User: An aspartate sits beside a patch of leucines on my target, a LysR family transcriptional regulator from Nocardia huaxiensis. What does a binder need at such a site?

The target sequence is: MLDHLHEIEAFLTLAEELHFRRTSERLCLAQGRVSQTIRKLERRIGVPLFERSSRQAALTPTGRQLHADLAPAYQAVQQAIECPGRASPTSRSTTRHPSNTD

The starting design, a 91-residue minibinder, is: MSEMEELRELLLEILRRLKEAFPSDIEAAFIRFYEKRLRQIPDGDGDYRSMKRVARSALEFHEPVIERLIKEDPEAAALVRKLRRILEKSN

A model of the two together, with the target as the first chain:
Amino acid sequence: MLDHLHEIEAFLTLAEELHFRRTSERLCLAQGRVSQTIRKLERRIGVPLFERSSRQAALTPTGRQLHADLAPAYQAVQQAIECPGRASPTSRSTTRHPSNTD
Amino acid sequence: MSEMEELRELLLEILRRLKEAFPSDIEAAFIRFYEKRLRQIPDGDGDYRSMKRVARSALEFHEPVIERLIKEDPEAAALVRKLRRILEKSN
């Protein structure tokens, strides 16, 4: 298990909300903690993922690329790590594989 | 082939081998992220320092799996040694 999971969660949540306050509320963290966590991820990767001068959170082009690649992978992990208070789907999903290649 | 294109191809090959050897969804997502960044850096201009910076970032981020890869794959070990020599050059 990577010790980066909280950084990944913060990134993906902020990328969806594009709003620091709503992100803090969803993660149950102080707003400064969200910003600190994002900065740690950006430093580890070596590039900014959000615009520095925006009054609102805005993804850089690099941030959009990471979101597109990382969101599906994290969703699979998140199913194994359920958060309290979230409505869970039933044990049998109606999800079916679509038709093959098209 | 330019020094920059050689560096790009070298890192892409290392990343490809990592992705094949360690099929973690999260790890694979970061590998794809680095692959896309590498392909988007223009070839042949003053962006060689940017390419080296991306390469250093990728090596540091994936260090545990790279160390495992080079123990199991002698060709990958040679590629990683060559990349490290390139990155040790000034600028």

Reply: That aspartate is target D69, which forms salt bridges with R32 and K36 on the binder's second helix. The same helix covers nonpolar target residues, including I45, L66 and L70, while the third helix meets target H4 and R44. Every structure here, and every gain, loss or tie, is a computed estimate rather than a measurement.

User: Binder F61 rests against target H4 and R44. Does F61M strengthen the binder's hold?

Reply: Yes, it is predicted to strengthen binding. Methionine keeps both partners, and binder S57 gains contact with target I45, although binder A29 and R32 lose theirs with target D69. A flexible side chain may let the helix settle better than a rigid ring does. This variant becomes the baseline for further mutations.

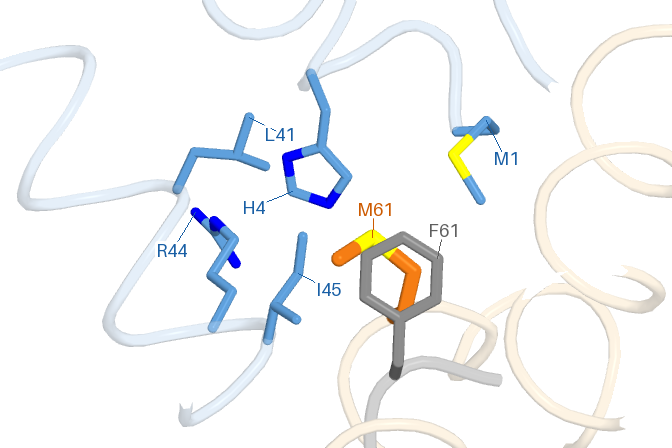
F61M near target M1, H4, L41, R44 and I45, with the old side chain gray, the new one orange and target residues blue. Dashes in these pictures mark polar contacts in a single prediction; the text counts only contacts that most of the models share.

User: Binder S24 lies in a loop with no lasting target contact. Does S24E leave affinity intact?

Reply: No, predicted affinity actually increases. Glutamate makes no lasting contact either, and binder S57 loses a hydrogen bond to the backbone of target I45, so the contacts do not explain the gain. S24E joins the baseline.

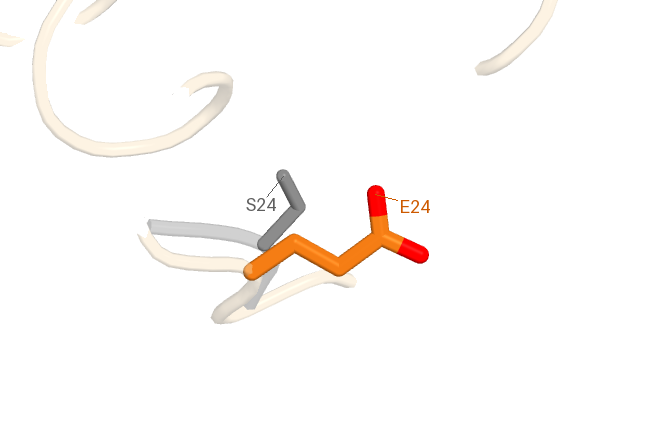
S24E, with no target residue near enough to draw.

User: In the binder's second helix, E27 touches target M1, and A29 touches target L70. F30 reaches target M1, I8, I45, L66 and L70, while F33 covers target I45, T62, Q65, L66 and D69. With E27G, A29D, F30M and F33L together, is the complex more or less stable?

Reply: Far less stable in the prediction, with no reliable binding arrangement. Removing both rings, putting a charge beside a leucine and introducing a helix-loosening glycine could each contribute. The baseline stays.

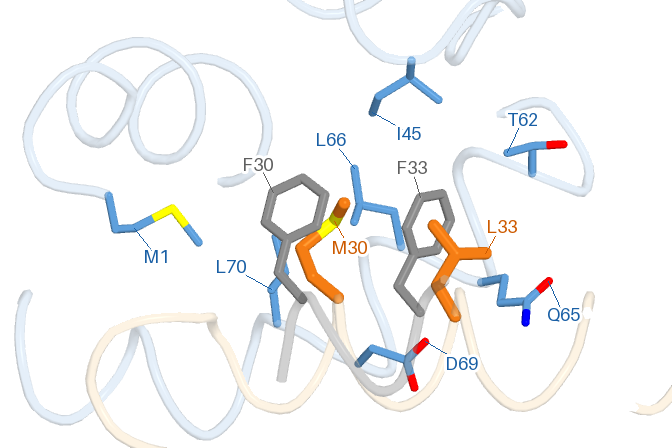
F30M and F33L overlaid on the earlier design's pose, with target M1, I45, T62, Q65, L66, D69 and L70.

User: Binder I26 contacts target M1 and A73, and binder E27 also meets that M1. On the binder's third helix, E60 grazes target H4 and R44, and H62 grazes target M1. What is the verdict on I26Q, E27K, E60D and H62N: tighter, looser or the same?

Reply: Much looser, as modelled, so none is kept. The binder cannot be placed with confidence. A polar residue at position 26 may suit its nonpolar neighbours poorly, but no one mutation can be blamed.

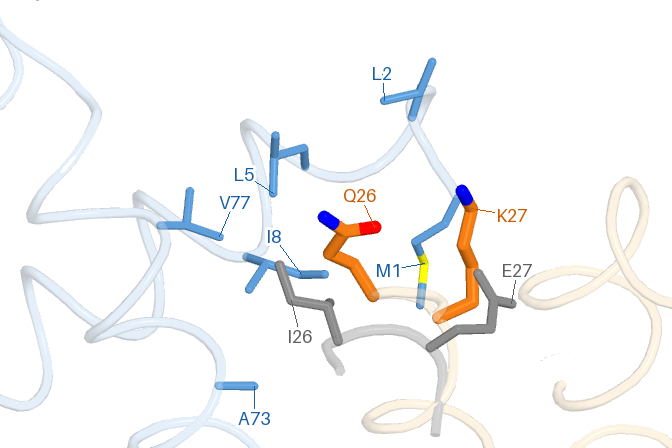
I26Q and E27K overlaid on the earlier design's pose, with target M1, L2, L5, I8, A73 and V77.

User: Will E60D alone, at that glancing contact with target H4 and R44, let the binder engage more strongly?

Reply: No, it is expected to engage about as strongly. The aspartate forms a salt bridge with target R44, and binder S57 hydrogen bonds to the backbone of target I45. Exposed polar pairs compete with water, which may be why they add little. The baseline keeps E60.

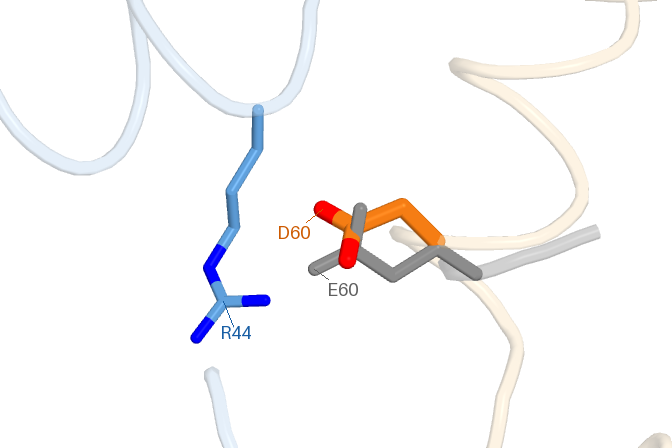
E60D beside target R44.

User: Binder A29 sits against target L70. Does A29Y strengthen the hold?

Reply: No, predicted binding gets much weaker, and no dependable pose emerges. The helices probably approach too closely here to fit a ring in place of a methyl group. Alanine stays.

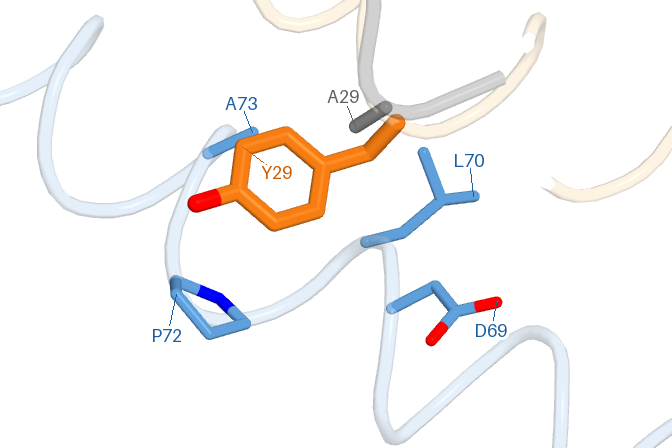
A29Y with target D69, L70, P72 and A73.

User: Binder I26 touches target M1 and A73, and F30 spans target M1, I8, I45, L66 and L70. Binder K36 lies along target Q65 and pairs with D69, while E67, on the binder's third helix, has no steady partner. Do I26L, F30L, K36R and E67R leave affinity intact?

Reply: No, computed affinity actually rises, and all four enter the baseline. L26 now meets target L2, L70, A73 and Y74, and L30 meets target L2 and L70. R36 keeps the contact with target Q65 and the salt bridge to D69, while R67 remains unpartnered. The binder's leucines may interlock well with the target's, though the gain belongs to the set.

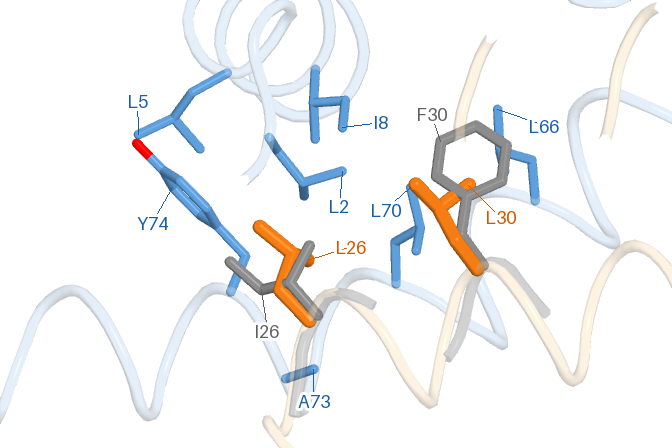
I26L and F30L among target L2, L5, I8, L66, L70, A73 and Y74.

User: Binder L30 now lies against target L2 and L70. If L30W goes in, is the complex more or less stable?

Reply: Much less stable, by prediction. Tryptophan reaches target I8, L41, I45, L66 and L70, but binder L26 and E27 lose target L2, and binder E60 loses the salt bridge it makes with target R44 in this baseline. The large ring seems to gain its contacts by displacing its neighbours. L30 stays.

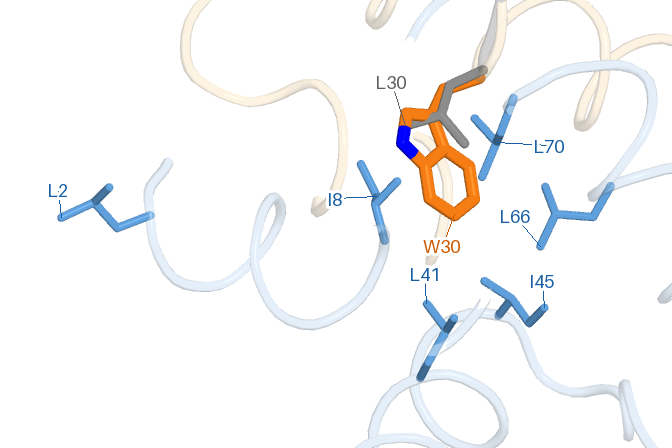
L30W among target L2, I8, L41, I45, L66 and L70.

User: Binder E60 both leans on target R44 and pairs with its charge. What is the verdict on E60D in this setting: tighter, looser or the same?

Reply: About the same predicted binding. Aspartate keeps the salt bridge without the packing, which suggests that either acid can serve. E60 remains.

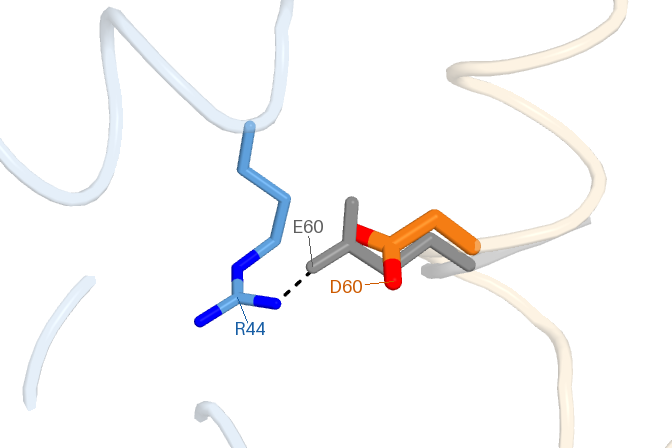
E60D facing target R44.

User: Will L30V, at the contact with target L2 and L70, let the binder engage more strongly?

Reply: No, less strongly in the model. Valine touches the same two leucines, but it is shorter and branches next to the backbone, so it may fill the space less well and favor the helix less. The baseline keeps leucine.

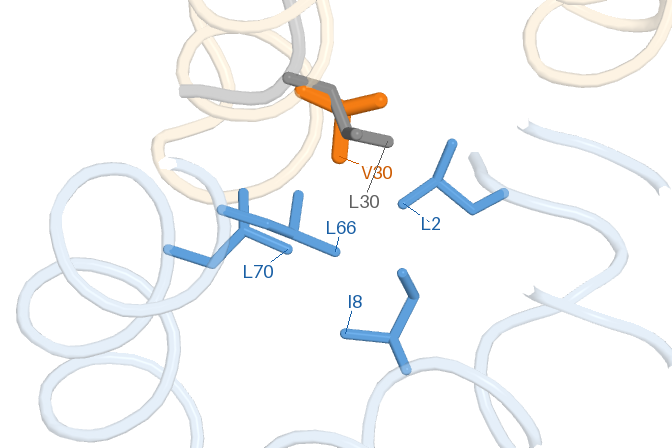
L30V with target L2, I8, L66 and L70.

User: D25, early in the binder's second helix, touches target A73. Does D25M strengthen the hold?

Reply: No, predicted binding stays roughly where it is. Methionine contacts target A73 and A76, and binder L26 picks up target V77. These additions may be too peripheral to matter, and D25M is not carried forward.

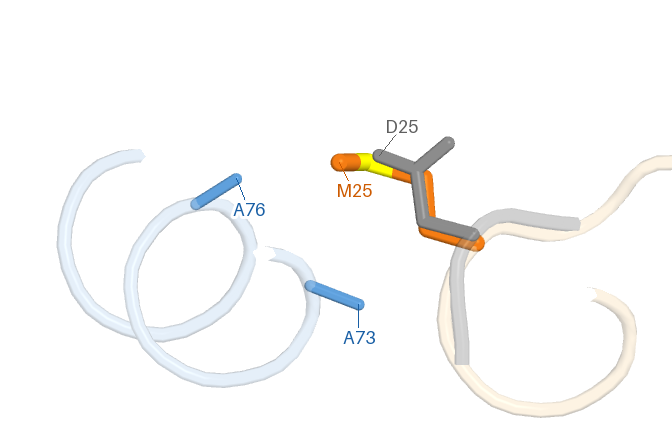
D25M beside target A73 and A76.

User: Binder L26 contacts target L2, L70, A73 and Y74. A29 meets target L70, L30 meets target L2 and L70, and M61 meets target H4, L41 and R44. Do L26R, A29F, L30Y and M61Q leave affinity intact?

Reply: No, predicted affinity drops sharply, and the binder finds no convincing placement. Rings at 29 and 30 recall A29Y and L30W, so crowding is plausible, but the more polar residues at 26 and 61 could also hurt. The baseline is unchanged.

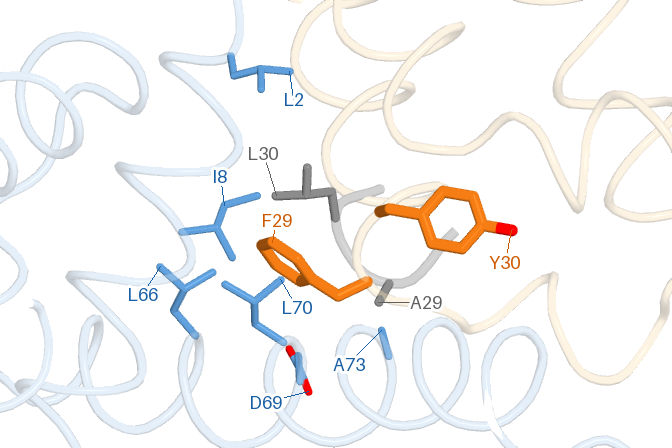
A29F and L30Y with target L2, I8, L66, D69, L70 and A73.

User: If A29L replaces the binder alanine facing target L70, is the complex more or less stable?

Reply: Far less stable, as computed, with no trustworthy pose. Leucine is nonpolar and at home in helices, so this result and A29Y together point to size as the likely problem. A29 is retained.

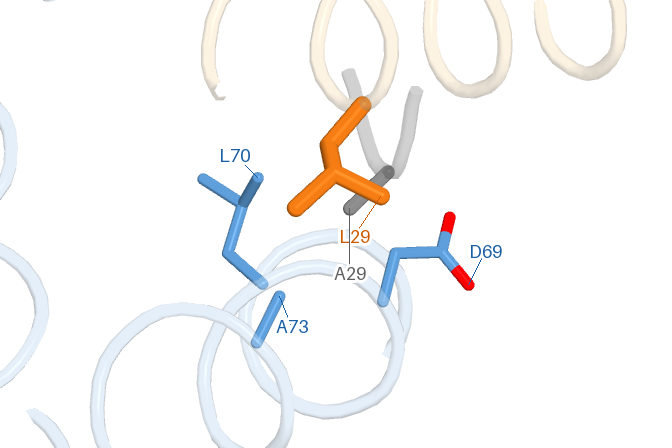
A29L near target D69, L70 and A73.

User: P64, in the binder's third helix, rests on target D3. Is binding with P64S tighter, looser or the same?

Reply: Tighter, according to the prediction. Serine hydrogen bonds to target D3 through both its backbone and its side chain, and the backbone of binder E63 joins in. Proline has neither an amide hydrogen nor a hydroxyl, so the gain plausibly comes from offering donors to the aspartate. P64S enters the baseline.

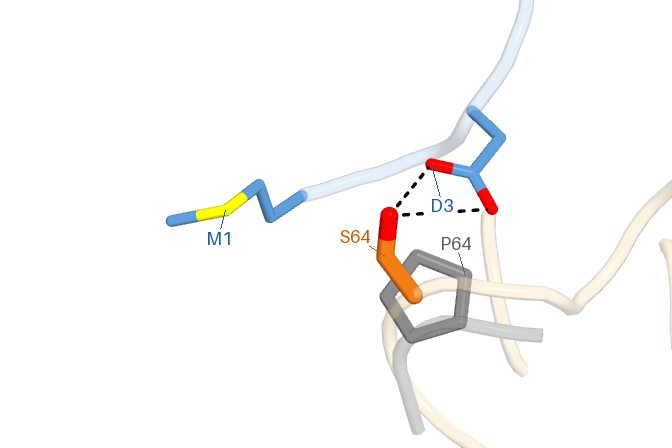
P64S beside target M1 and D3.

User: Binder F33 covers target I45, T62, Q65, L66 and D69, and R36 touches target Q65 and pairs with D69. Binder S57 contacts target I45 and hydrogen bonds to the backbone of target R44, while binder E63 has that backbone bond to target D3. Will F33Y, R36T, S57Q and E63H let the binder engage more strongly?

Reply: No, far less strongly in the prediction, which leaves its position uncertain. Threonine cannot keep the salt bridge, and an added hydroxyl at 33 or a longer side chain at 57 may not fit, but these effects cannot be separated. None is adopted.

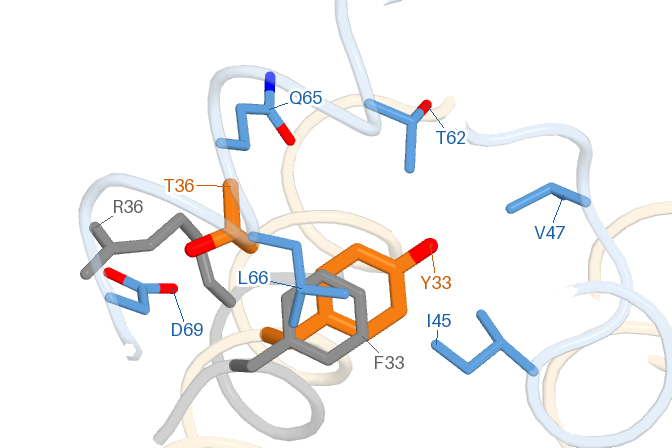
F33Y and R36T with target I45, V47, T62, Q65, L66 and D69.

User: Binder L30 still touches target L2 and L70. With P64S in place, does L30V strengthen the hold?

Reply: No, modelled binding gets much weaker this time. Valine keeps both partners, and binder E27 gains a hydrogen bond to the backbone of target L2. However, binder E60 no longer lies against target R44, and binder M61 loses target L41. A shorter side chain here may shift how the third helix sits. L30 stays.

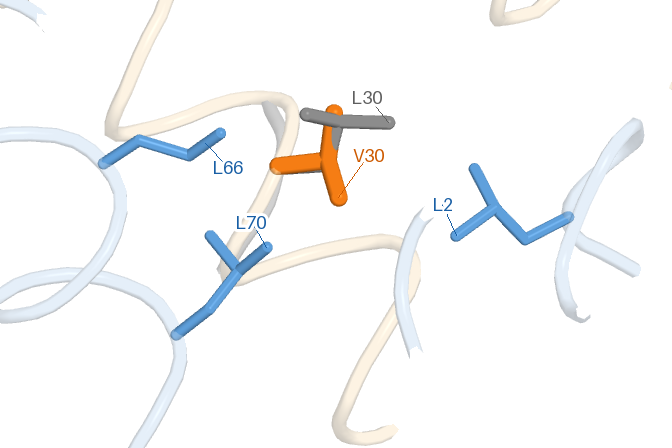
L30V against target L2, L66 and L70.

User: R68, on the binder's third helix, only brushes target M1. Does R68K leave affinity intact?

Reply: Yes, predicted affinity is intact. Lysine has no lasting target contact, and binder E60 gains a backbone hydrogen bond to target H4. Keeping the charge at such a marginal position probably changes little. The baseline retains R68.

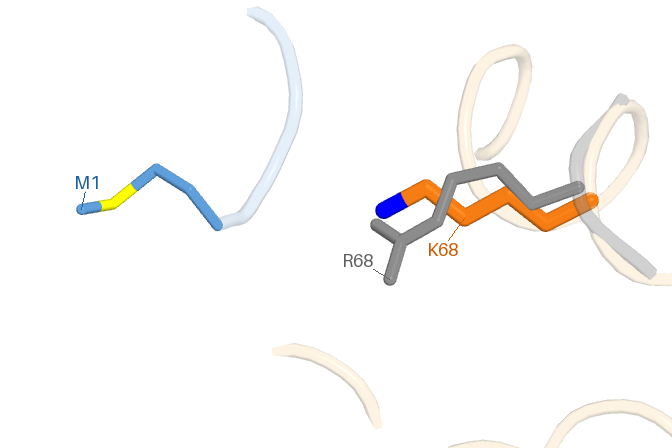
R68K near target M1.

User: Which design comes out best, and what does this target want from a binder?

Reply: The best carries S24E, I26L, F30L, K36R, F61M, P64S and E67R. It is predicted to bind far better than the start, with a confidently modelled interface.

Its sequence is: MSEMEELRELLLEILRRLKEAFPEDLEAALIRFYERRLRQIPDGDGDYRSMKRVARSALEMHESVIRRLIKEDPEAAALVRKLRRILEKSN

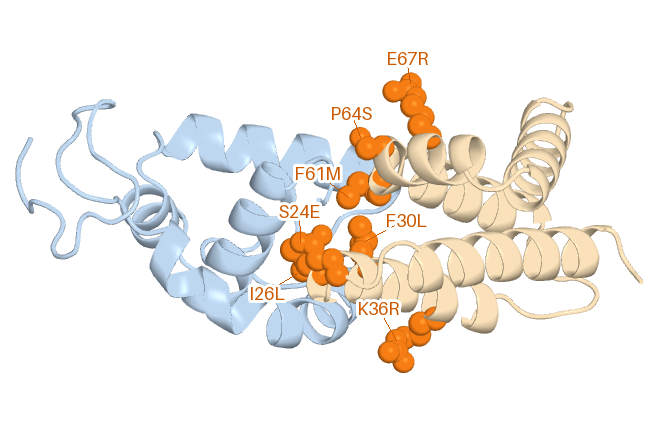
The final complex, with the target pale blue, the binder pale orange and side chains that differ from the start as orange spheres.

The predictions favor a closely fitted nonpolar face on the binder's second helix: leucines at 26 and 30 against target L2 and L70, and a small alanine at 29. Binder F33 covers the patch around target I45 and L66, and a positive residue at 36 pairs with target D69, although positions 26, 33 and 36 change only in combinations.

On the third helix, they favor flexible methionine over phenylalanine at 61, against target H4, I8, L41 and R44, and serine over proline at 64, offering hydrogen bonds to target D3. Either acid at binder position 60 can pair with target R44, while binder S57 and R37 hydrogen bond to the target backbone at R44 and I45, respectively.

They argue against bulky residues at 29 and against tryptophan or valine at 30. Extra contacts alone are a poor guide: in these models they bring no clear gain at the rim, and in the centre they can come at the cost of the surrounding fit.